Biochemist: The target is the bacterial addiction module toxin RelE: MTLWVVNITKTAAKELEKLPKEIREISAQLRIDLKSEGPIPKGWIVKMLKGEQNMYSVRLKREYRLIYQVQQPNIIIIRIAHRKDVYRNVY

The starting design is a 90-residue minibinder: PDVEEAFELIEDSTDPRERRRGLRDLLRILEKLAEAARPPPIFDLLASDAAEALGEFDPEIAEEAAAFISQGMFREAFEYLAERARELLQ

Predicted starting complex, target first:
């Protein structure tokens, strides 16, 4: 039986504080589902990111992204932000 | 140009001139991304968002780009998307 542990980095926690209430509530439900169902919970748009093993993203509505790394049993949320902030300085 | 502004112009505006400006800005960004030497994992998300935006003009663009993206072929995905954006701007 696998028990999942969901943690959030200091950076992502600060990002979470700045999000609209609706997005914070959606992210809270995602964290519950990650803990109970593991890294690919049903009912979420989950993407395994190519180019880096063990990285996943979830779309929180159209324009917000939650990014986490998985190393069983740990799921570590590293970003929760509007995509404009996620893509900053990438190009 | 700011990729989020380009997405917003393409996805949210009802003004054809604004959508066309967004498409032009996205094209410039796609060209820069296709030249990147080492794609970070975030390129997966960015290529996917760009494919979705261009898919608003032609769903087949999103479908074909998805094949490149699913294989981690981000340079090819960005090159494909840029070529499609150029065609749309003609």
């Amino acid at each position: 039986m696998t028990l999942w542990v969901v943690n959030i980095t200091k950076t992502a926690a600060k990002e979470l504080e700045k999000l609209p209430k609706e997005i914070r509530e959606i992210s809270a439900q995602l964290r519950i589902d990650l803990k109970s169902e593991g890294p690919i919970p049903k009912g979420w748009i989950v993407k395994m990111l190519k180019g880096e093993q063990n990285m996943y993203s979830v779309r929180l509505k159209r324009e917000y992204r939650l990014i986490y790394q998985v190393q069983q049993p740990n799921i570590i949320i590293i970003r929760i932000a509007h995509r404009k902030d996620v893509y900053r300085n990438v190009y | 140009p700011d990729v989020e502004e380009a997405f917003e112009l393409i996805e949210d505006s009802t003004d054809p001139r604004e959508r066309r400006r967004g498409l032009r800005d996205l094209l410039r960004i796609l060209e820069k991304l296709a030249e990147a030497a080492r794609p970070p994992p975030i390129f997966d998300l960015l290529a996917s968002d760009a494919a979705e935006a261009l898919g608003e003009f032609d769903p087949e663009i999103a479908e074909e780009a998805a094949a490149f993206i699913s294989q981690g072929m981000f340079r090819e995905a960005f090159e494909y998307l840029a070529e499609r954006a150029r065609e749309l701007l003609q």

How does it sit on the target?

Structural biologist: Every structure and outcome here is a computed prediction, not a laboratory measurement. The binder's helix 3 lies across the target's strands and a helix bearing Y87. Acidic side chains from binder helices 1 and 3 pair with target K47, R59, R62, R65 and R83, while helix 2 rests against the target's terminal Y91.

Biochemist: Call the best design so far the template. In the first round, binder L45 in helix 3 touches target L49, S57 and Y87, and its backbone hydrogen-bonds to Y87. Would L45->F disrupt binding?

Structural biologist: Yes, predicted binding is severely disrupted. No reliable pose emerges, but the rigid ring is probably too bulky for the space leucine fills.

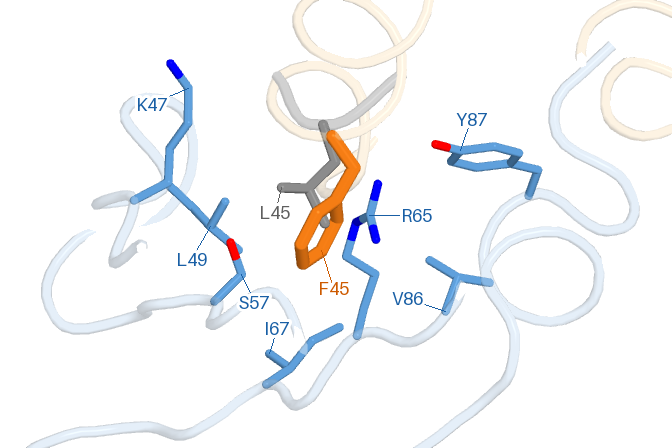
L45->F, with the old side chain gray, the new one orange, and target residues including L49, S57 and Y87 blue. These views use one predicted model apiece and draw its polar contacts as dashes; only those that persist from model to model count as bonds in the text.

Biochemist: Binder P41, early in helix 3, leans on target E52. Does P41->I compromise recognition?

Structural biologist: Yes, predicted recognition suffers, and the binder's placement becomes uncertain. Proline may start this helix better than isoleucine does.

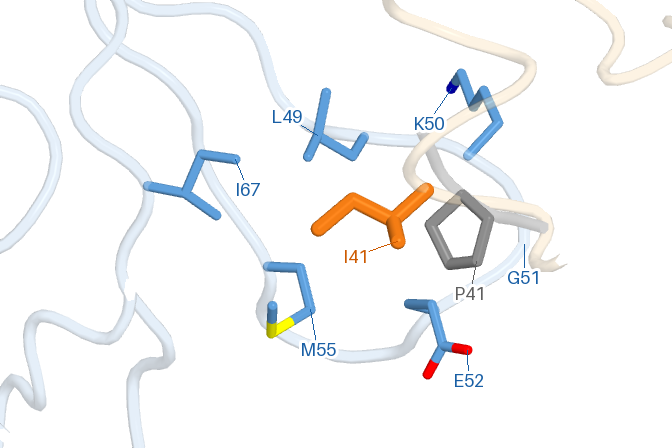
P41->I near target L49, G51, E52 and M55.

Biochemist: Binder L33 in helix 2 rests against target Y91. Which way does L33->H shift affinity?

Structural biologist: Downward; predicted affinity drops. There is no dependable pose to inspect, though polar histidine may replace leucine's hydrophobic packing poorly.

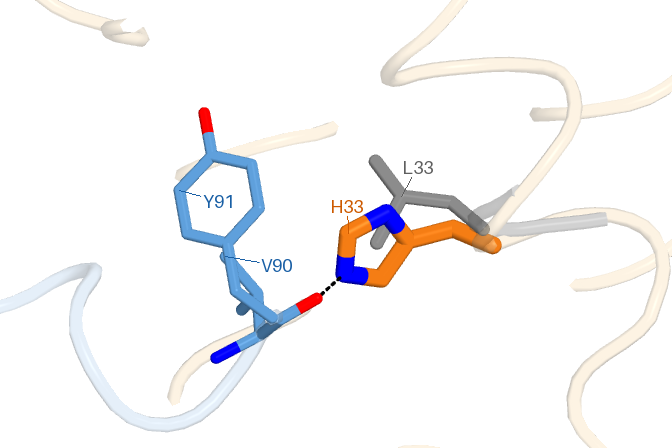
L33->H beside target V90 and Y91.

Biochemist: Binder D44 in helix 3 forms a salt bridge with target K47, touches L49 and hydrogen-bonds to the K50 backbone. Would D44->Q be preferred over the template?

Structural biologist: No; neither is predicted to bind better, so D44 stays. Glutamine loses the salt bridge but keeps the L49 contact and the hydrogen bond, while contacts around target Y91 rearrange. That suggests the charge is dispensable here.

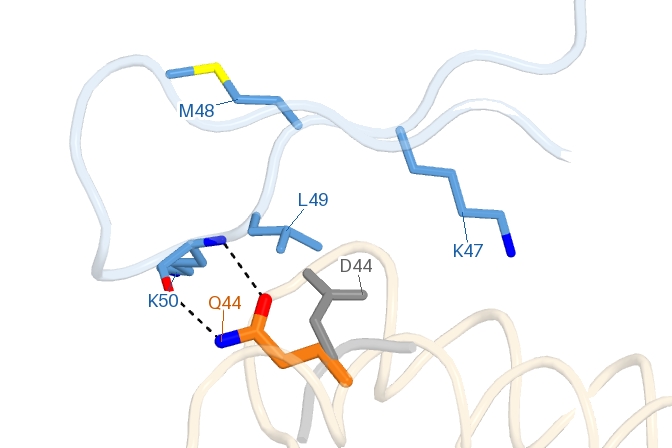
D44->Q alongside target K47, L49 and K50.

Biochemist: Binder F7 in helix 1 lies against target R83. If we swap in F7->E, does the binder hold on any differently?

Structural biologist: Yes, its predicted hold weakens, with no trustworthy pose. Glutamate could in principle pair with arginine, but this position seems to need nonpolar surface.

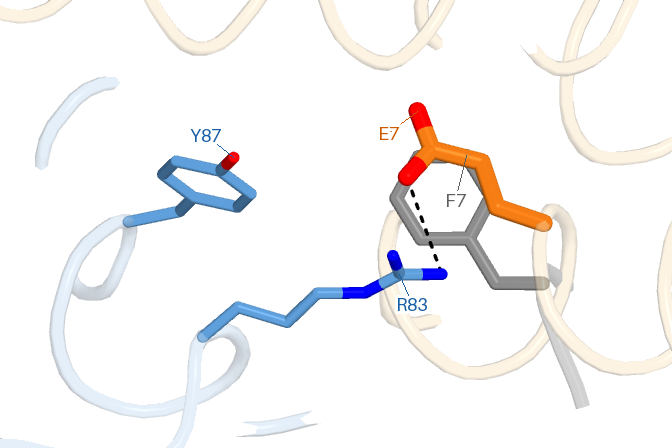
F7->E near target R83 and Y87.

Biochemist: Binder I69 in helix 4 only grazes target K47 and K50. Should I69->M go into affinity maturation?

Structural biologist: No; it is predicted to undermine binding, and the pose becomes uncertain. Such marginal contacts don't explain the loss.

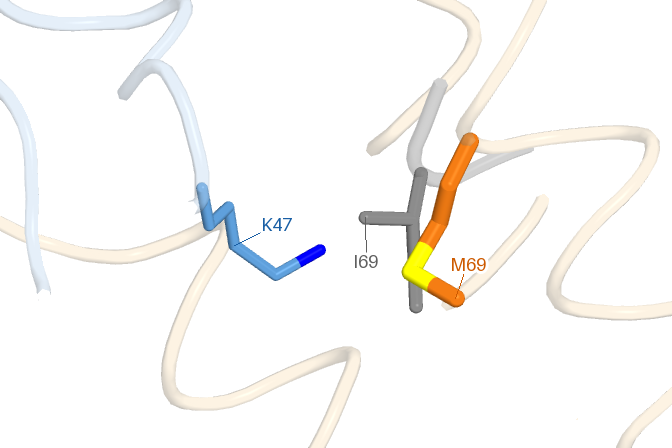
I69->M near target K47.

Biochemist: Binder I29 in helix 2 touches target Y91. Would I29->V disrupt binding?

Structural biologist: No, modelled binding looks undisturbed. Valine still reaches Y91, so isoleucine's extra carbon apparently adds little. The template keeps I29.

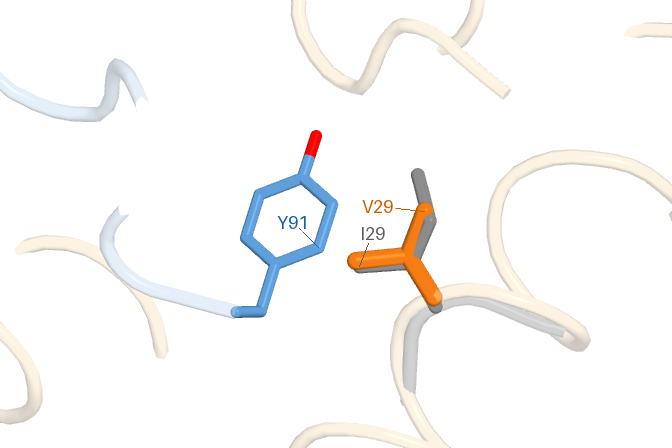
I29->V beside target Y91.

Biochemist: Binder P39, in the loop before helix 3, has no consistent target contact. Does P39->E compromise recognition?

Structural biologist: No, predicted recognition improves greatly, and E39 enters the template. Glutamate has no consistent partner in this round either, so direct contacts don't explain the gain. Perhaps removing proline relaxes the loop, or the negative charge suits this basic target surface.

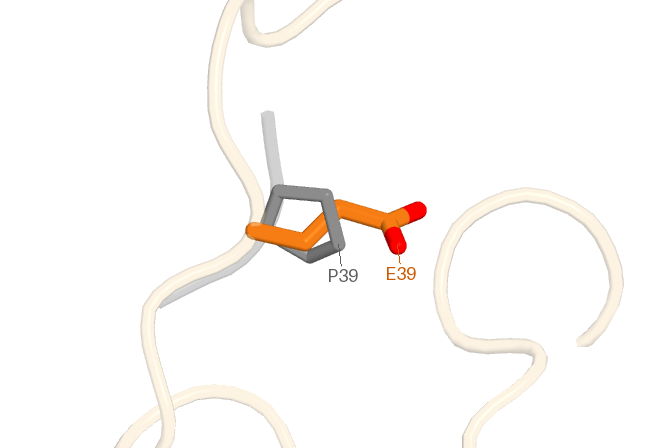
P39->E, with no target residue close enough to be drawn.

Biochemist: Binder S70 in helix 4 just brushes target K50. Predict the direction in which S70->W shifts affinity.

Structural biologist: Downward; affinity is expected to drop. Tryptophan still only skims K50, and binder S48 loses its hydrogen bond to target K47. The ring may disturb its neighbours without adding useful packing.

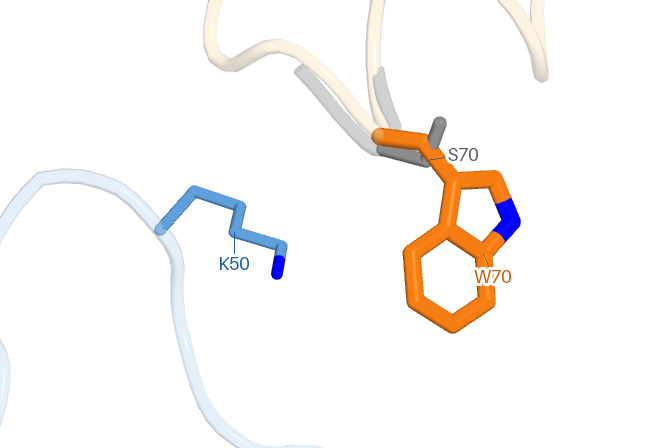
S70->W near target K50.

Biochemist: Back to binder L33, against target Y91. Would L33->P be preferred over the template?

Structural biologist: No, the template is predicted to bind far better. Position 33 loses Y91, as do binder P1 and V3, and new contacts elsewhere don't compensate. Proline probably distorts helix 2, and like histidine it fails to reproduce leucine's packing.

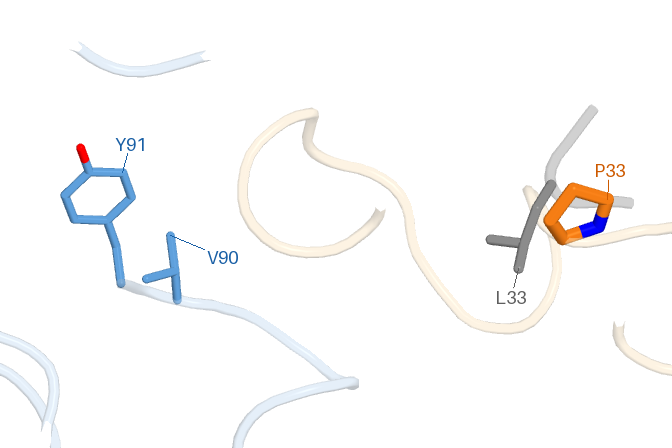
L33->P near target V90 and Y91.

Biochemist: Binder L46 in helix 3 sits against target Y87. With L46->F, does the binder hold on any differently?

Structural biologist: Yes, its modelled hold is much weaker. Phenylalanine still touches Y87, so the contacts offer no explanation. The ring may fit poorly between the binder's core and the target.

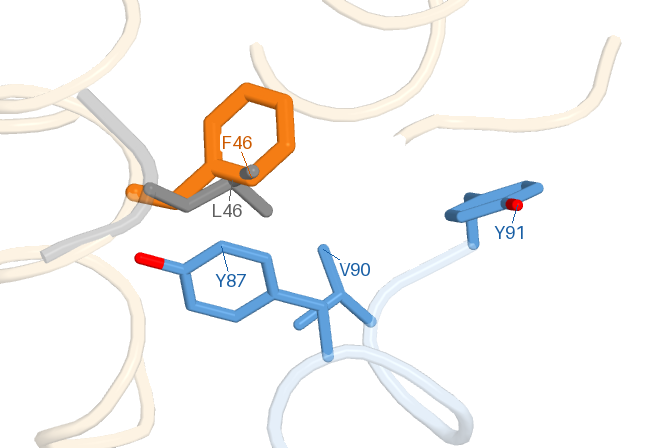
L46->F with target Y87, V90 and Y91.

Biochemist: Binder L45 now touches target K47 as well as L49, S57 and Y87. Should L45->Y be taken forward?

Structural biologist: No; it badly undermines predicted binding and leaves no credible pose. Together with phenylalanine, it suggests this site cannot accommodate an aromatic ring.

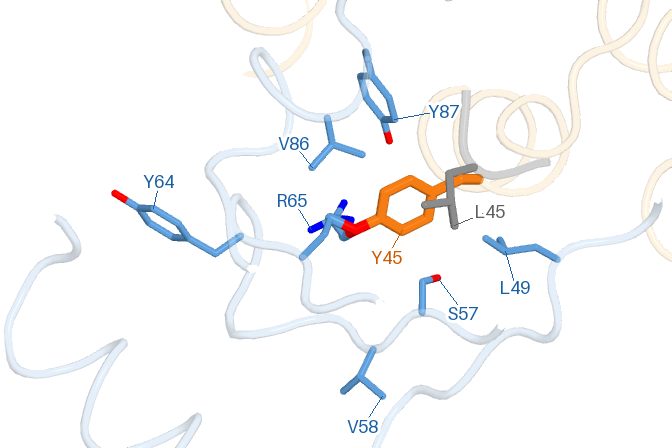
L45->Y among target L49, S57, R65 and Y87.

Biochemist: Binder P40, in the loop before helix 3, makes no lasting target contact. Would P40->S disrupt binding?

Structural biologist: No, it enhances predicted binding, and S40 joins E39 in the template. Serine only grazes target K50 and G51, but binder K32 and A36 now reach target Y91, and binder P41 meets target G51. Binder P1, V3 and I42 give up some contacts. A more flexible loop may let the neighbouring helices settle differently.

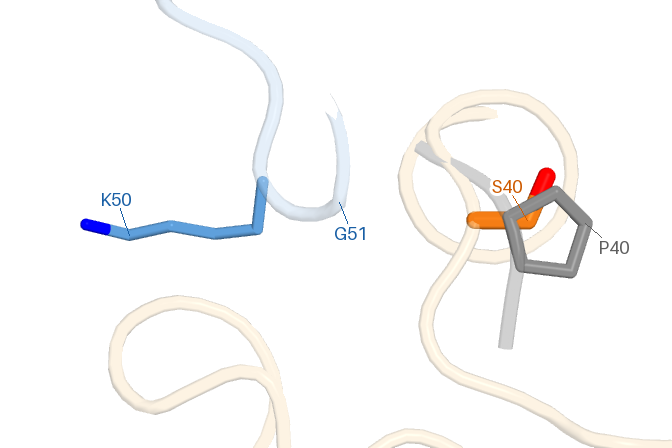
P40->S beside target K50 and G51.

Biochemist: Binder D49 in helix 3 forms salt bridges with target R59 and R65 and hydrogen-bonds to Y87. Does D49->N compromise recognition?

Structural biologist: Yes, predicted recognition is severely compromised. The binder adopts a different pose, where asparagine merely touches R59 and the salt bridges and hydrogen bond are gone. The two side chains are nearly the same size, so the negative charge is probably what matters.

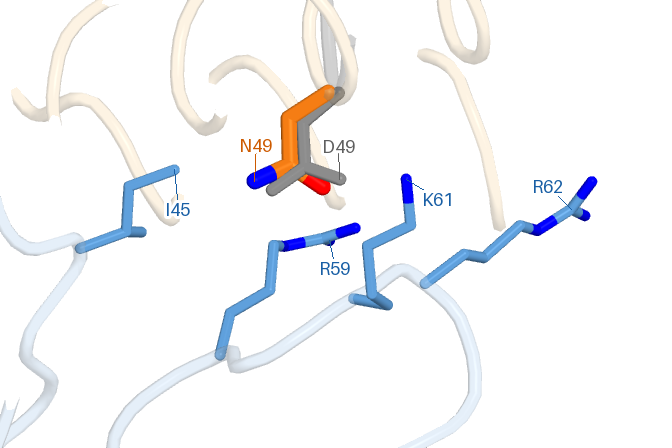
D49->N, with the old binder laid onto the new pose, near target R59, K61 and R62.

Biochemist: In this template, binder L45 touches target L49 and Y87, with its backbone hydrogen bond to Y87. Which way does L45->I shift affinity?

Structural biologist: Upward; predicted affinity rises, and I45 enters the template. It keeps target L49 and trades Y87 for I67. Binder V3 and F7 pick up target Y87, although binder S48 loses its bond to target K47. Isoleucine branches closer to the backbone, which likely suits a hydrophobic site too tight for rings.

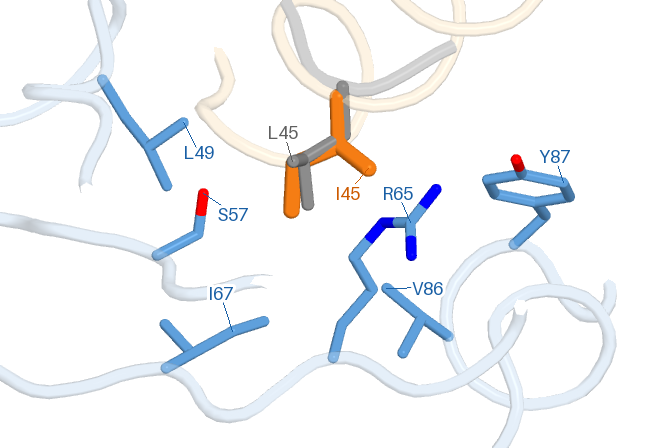
L45->I among target L49, I67 and Y87.

Biochemist: Binder L46 still rests on target Y87. Would L46->Y be preferred over the template?

Structural biologist: No, the template is expected to bind far better. Tyrosine touches both Y87 and target V90, so lost contact isn't the cause. As with phenylalanine, I suspect crowding.

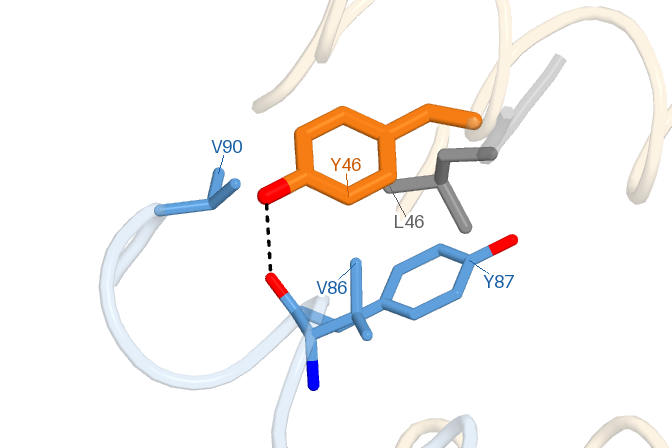
L46->Y near target V86, Y87 and V90.

Biochemist: Binder F7 now lies against target R83 and Y87. If we swap in F7->L, does the hold change?

Structural biologist: Not really; the predicted hold is about the same, and F7 stays. Leucine keeps both contacts. Given the loss with glutamate, hydrophobicity seems to matter more than aromaticity here.

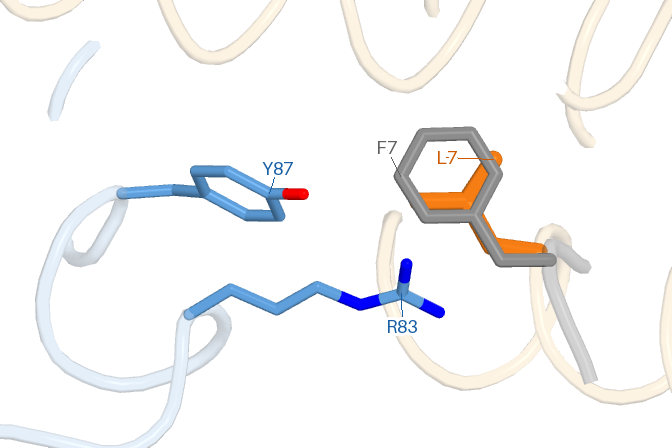
F7->L beside target R83 and Y87.

Biochemist: Binder I69 remains at the edge of target K47 and K50. Should I69->V go into affinity maturation?

Structural biologist: It's optional; predicted binding seems unaffected, and the template keeps I69. Valine makes the same glancing contacts. It shares isoleucine's branching, which methionine lacks, so the preference may reflect packing within the binder.

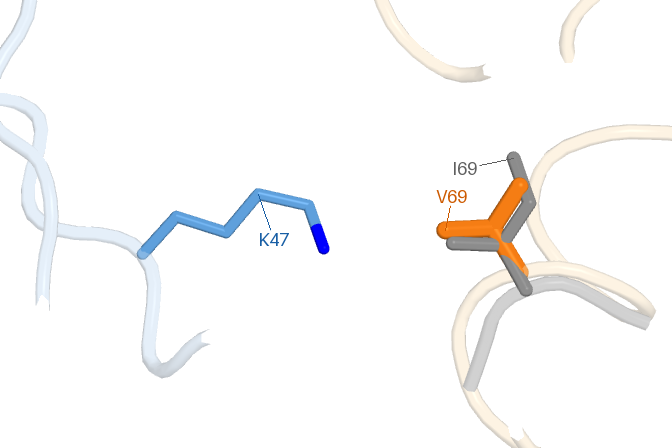
I69->V near target K47.

Biochemist: Binder D44 still pairs with target K47, touches L49 and hydrogen-bonds to the K50 backbone. Would D44->M disrupt binding?

Structural biologist: Yes, predicted binding is badly disrupted, and no reliable placement emerges. Glutamine, tolerated on an earlier template, preserves the hydrogen bond, whereas methionine's side chain is ill suited to making it. That bond may matter more than the salt bridge.

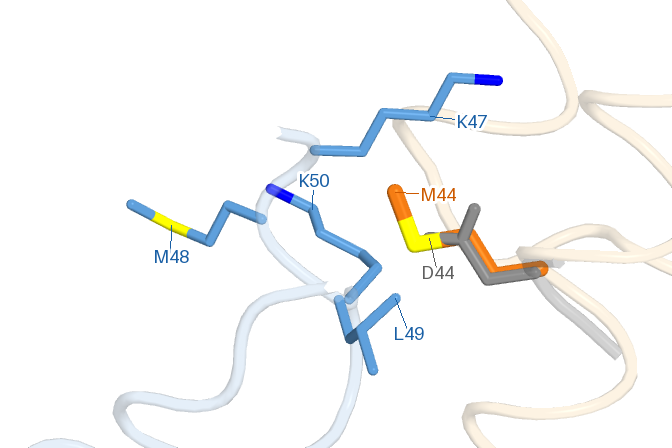
D44->M alongside target K47, L49 and K50.

Biochemist: Which design comes out best overall?

Structural biologist: The one carrying the replacements P39->E, P40->S and L45->I: PDVEEAFELIEDSTDPRERRRGLRDLLRILEKLAEAARESPIFDILASDAAEALGEFDPEIAEEAAAFISQGMFREAFEYLAERARELLQ

It is predicted to bind far better than the starting design, and its interface is modelled with confidence. In this complex, binder E39 touches target G51, and binder P41 nestles against target L49, G51, E52 and M55.

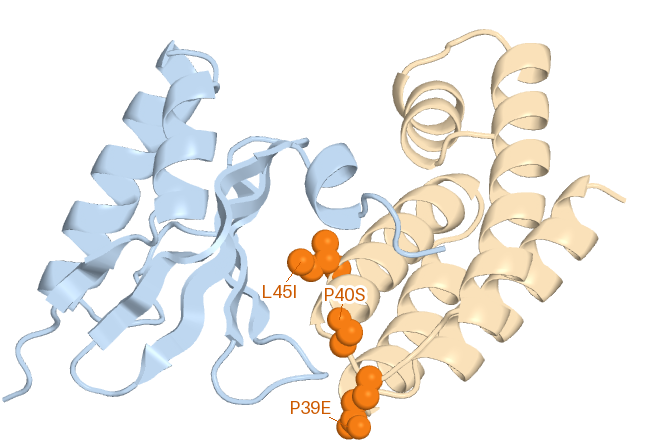
The whole final complex, with the target pale blue, the binder pale orange and the side chains changed from the start as orange spheres.

Biochemist: So what does this target want from a binder?

Structural biologist: The predictions favor an interface centred on binder helix 3, with aliphatic packing flanked by polar anchors. They favor isoleucine at 45 against target L49 and I67, leucine at 46 against target Y87, a negative charge at 49 facing target R65 and Y87, and a side chain at 44 that can hydrogen-bond to the target's K50 backbone.

Around that centre, they favor a hydrophobic residue at binder position 7 against target R83 and Y87, and leucine at 33 with isoleucine or valine at 29 against target Y91. Binder E4, E11, D12 and E52 pair with target arginines, and binder I42 and F43 cover target V90, though no round tests them. The binder's loop does better with E39 and S40 than with prolines, while proline is preferred to isoleucine at 41.

The predictions disfavor aromatic rings at binder positions 45 and 46, loss of the charge at 49, methionine at 44 or 69, glutamate at 7, histidine or proline at 33, and tryptophan at 70.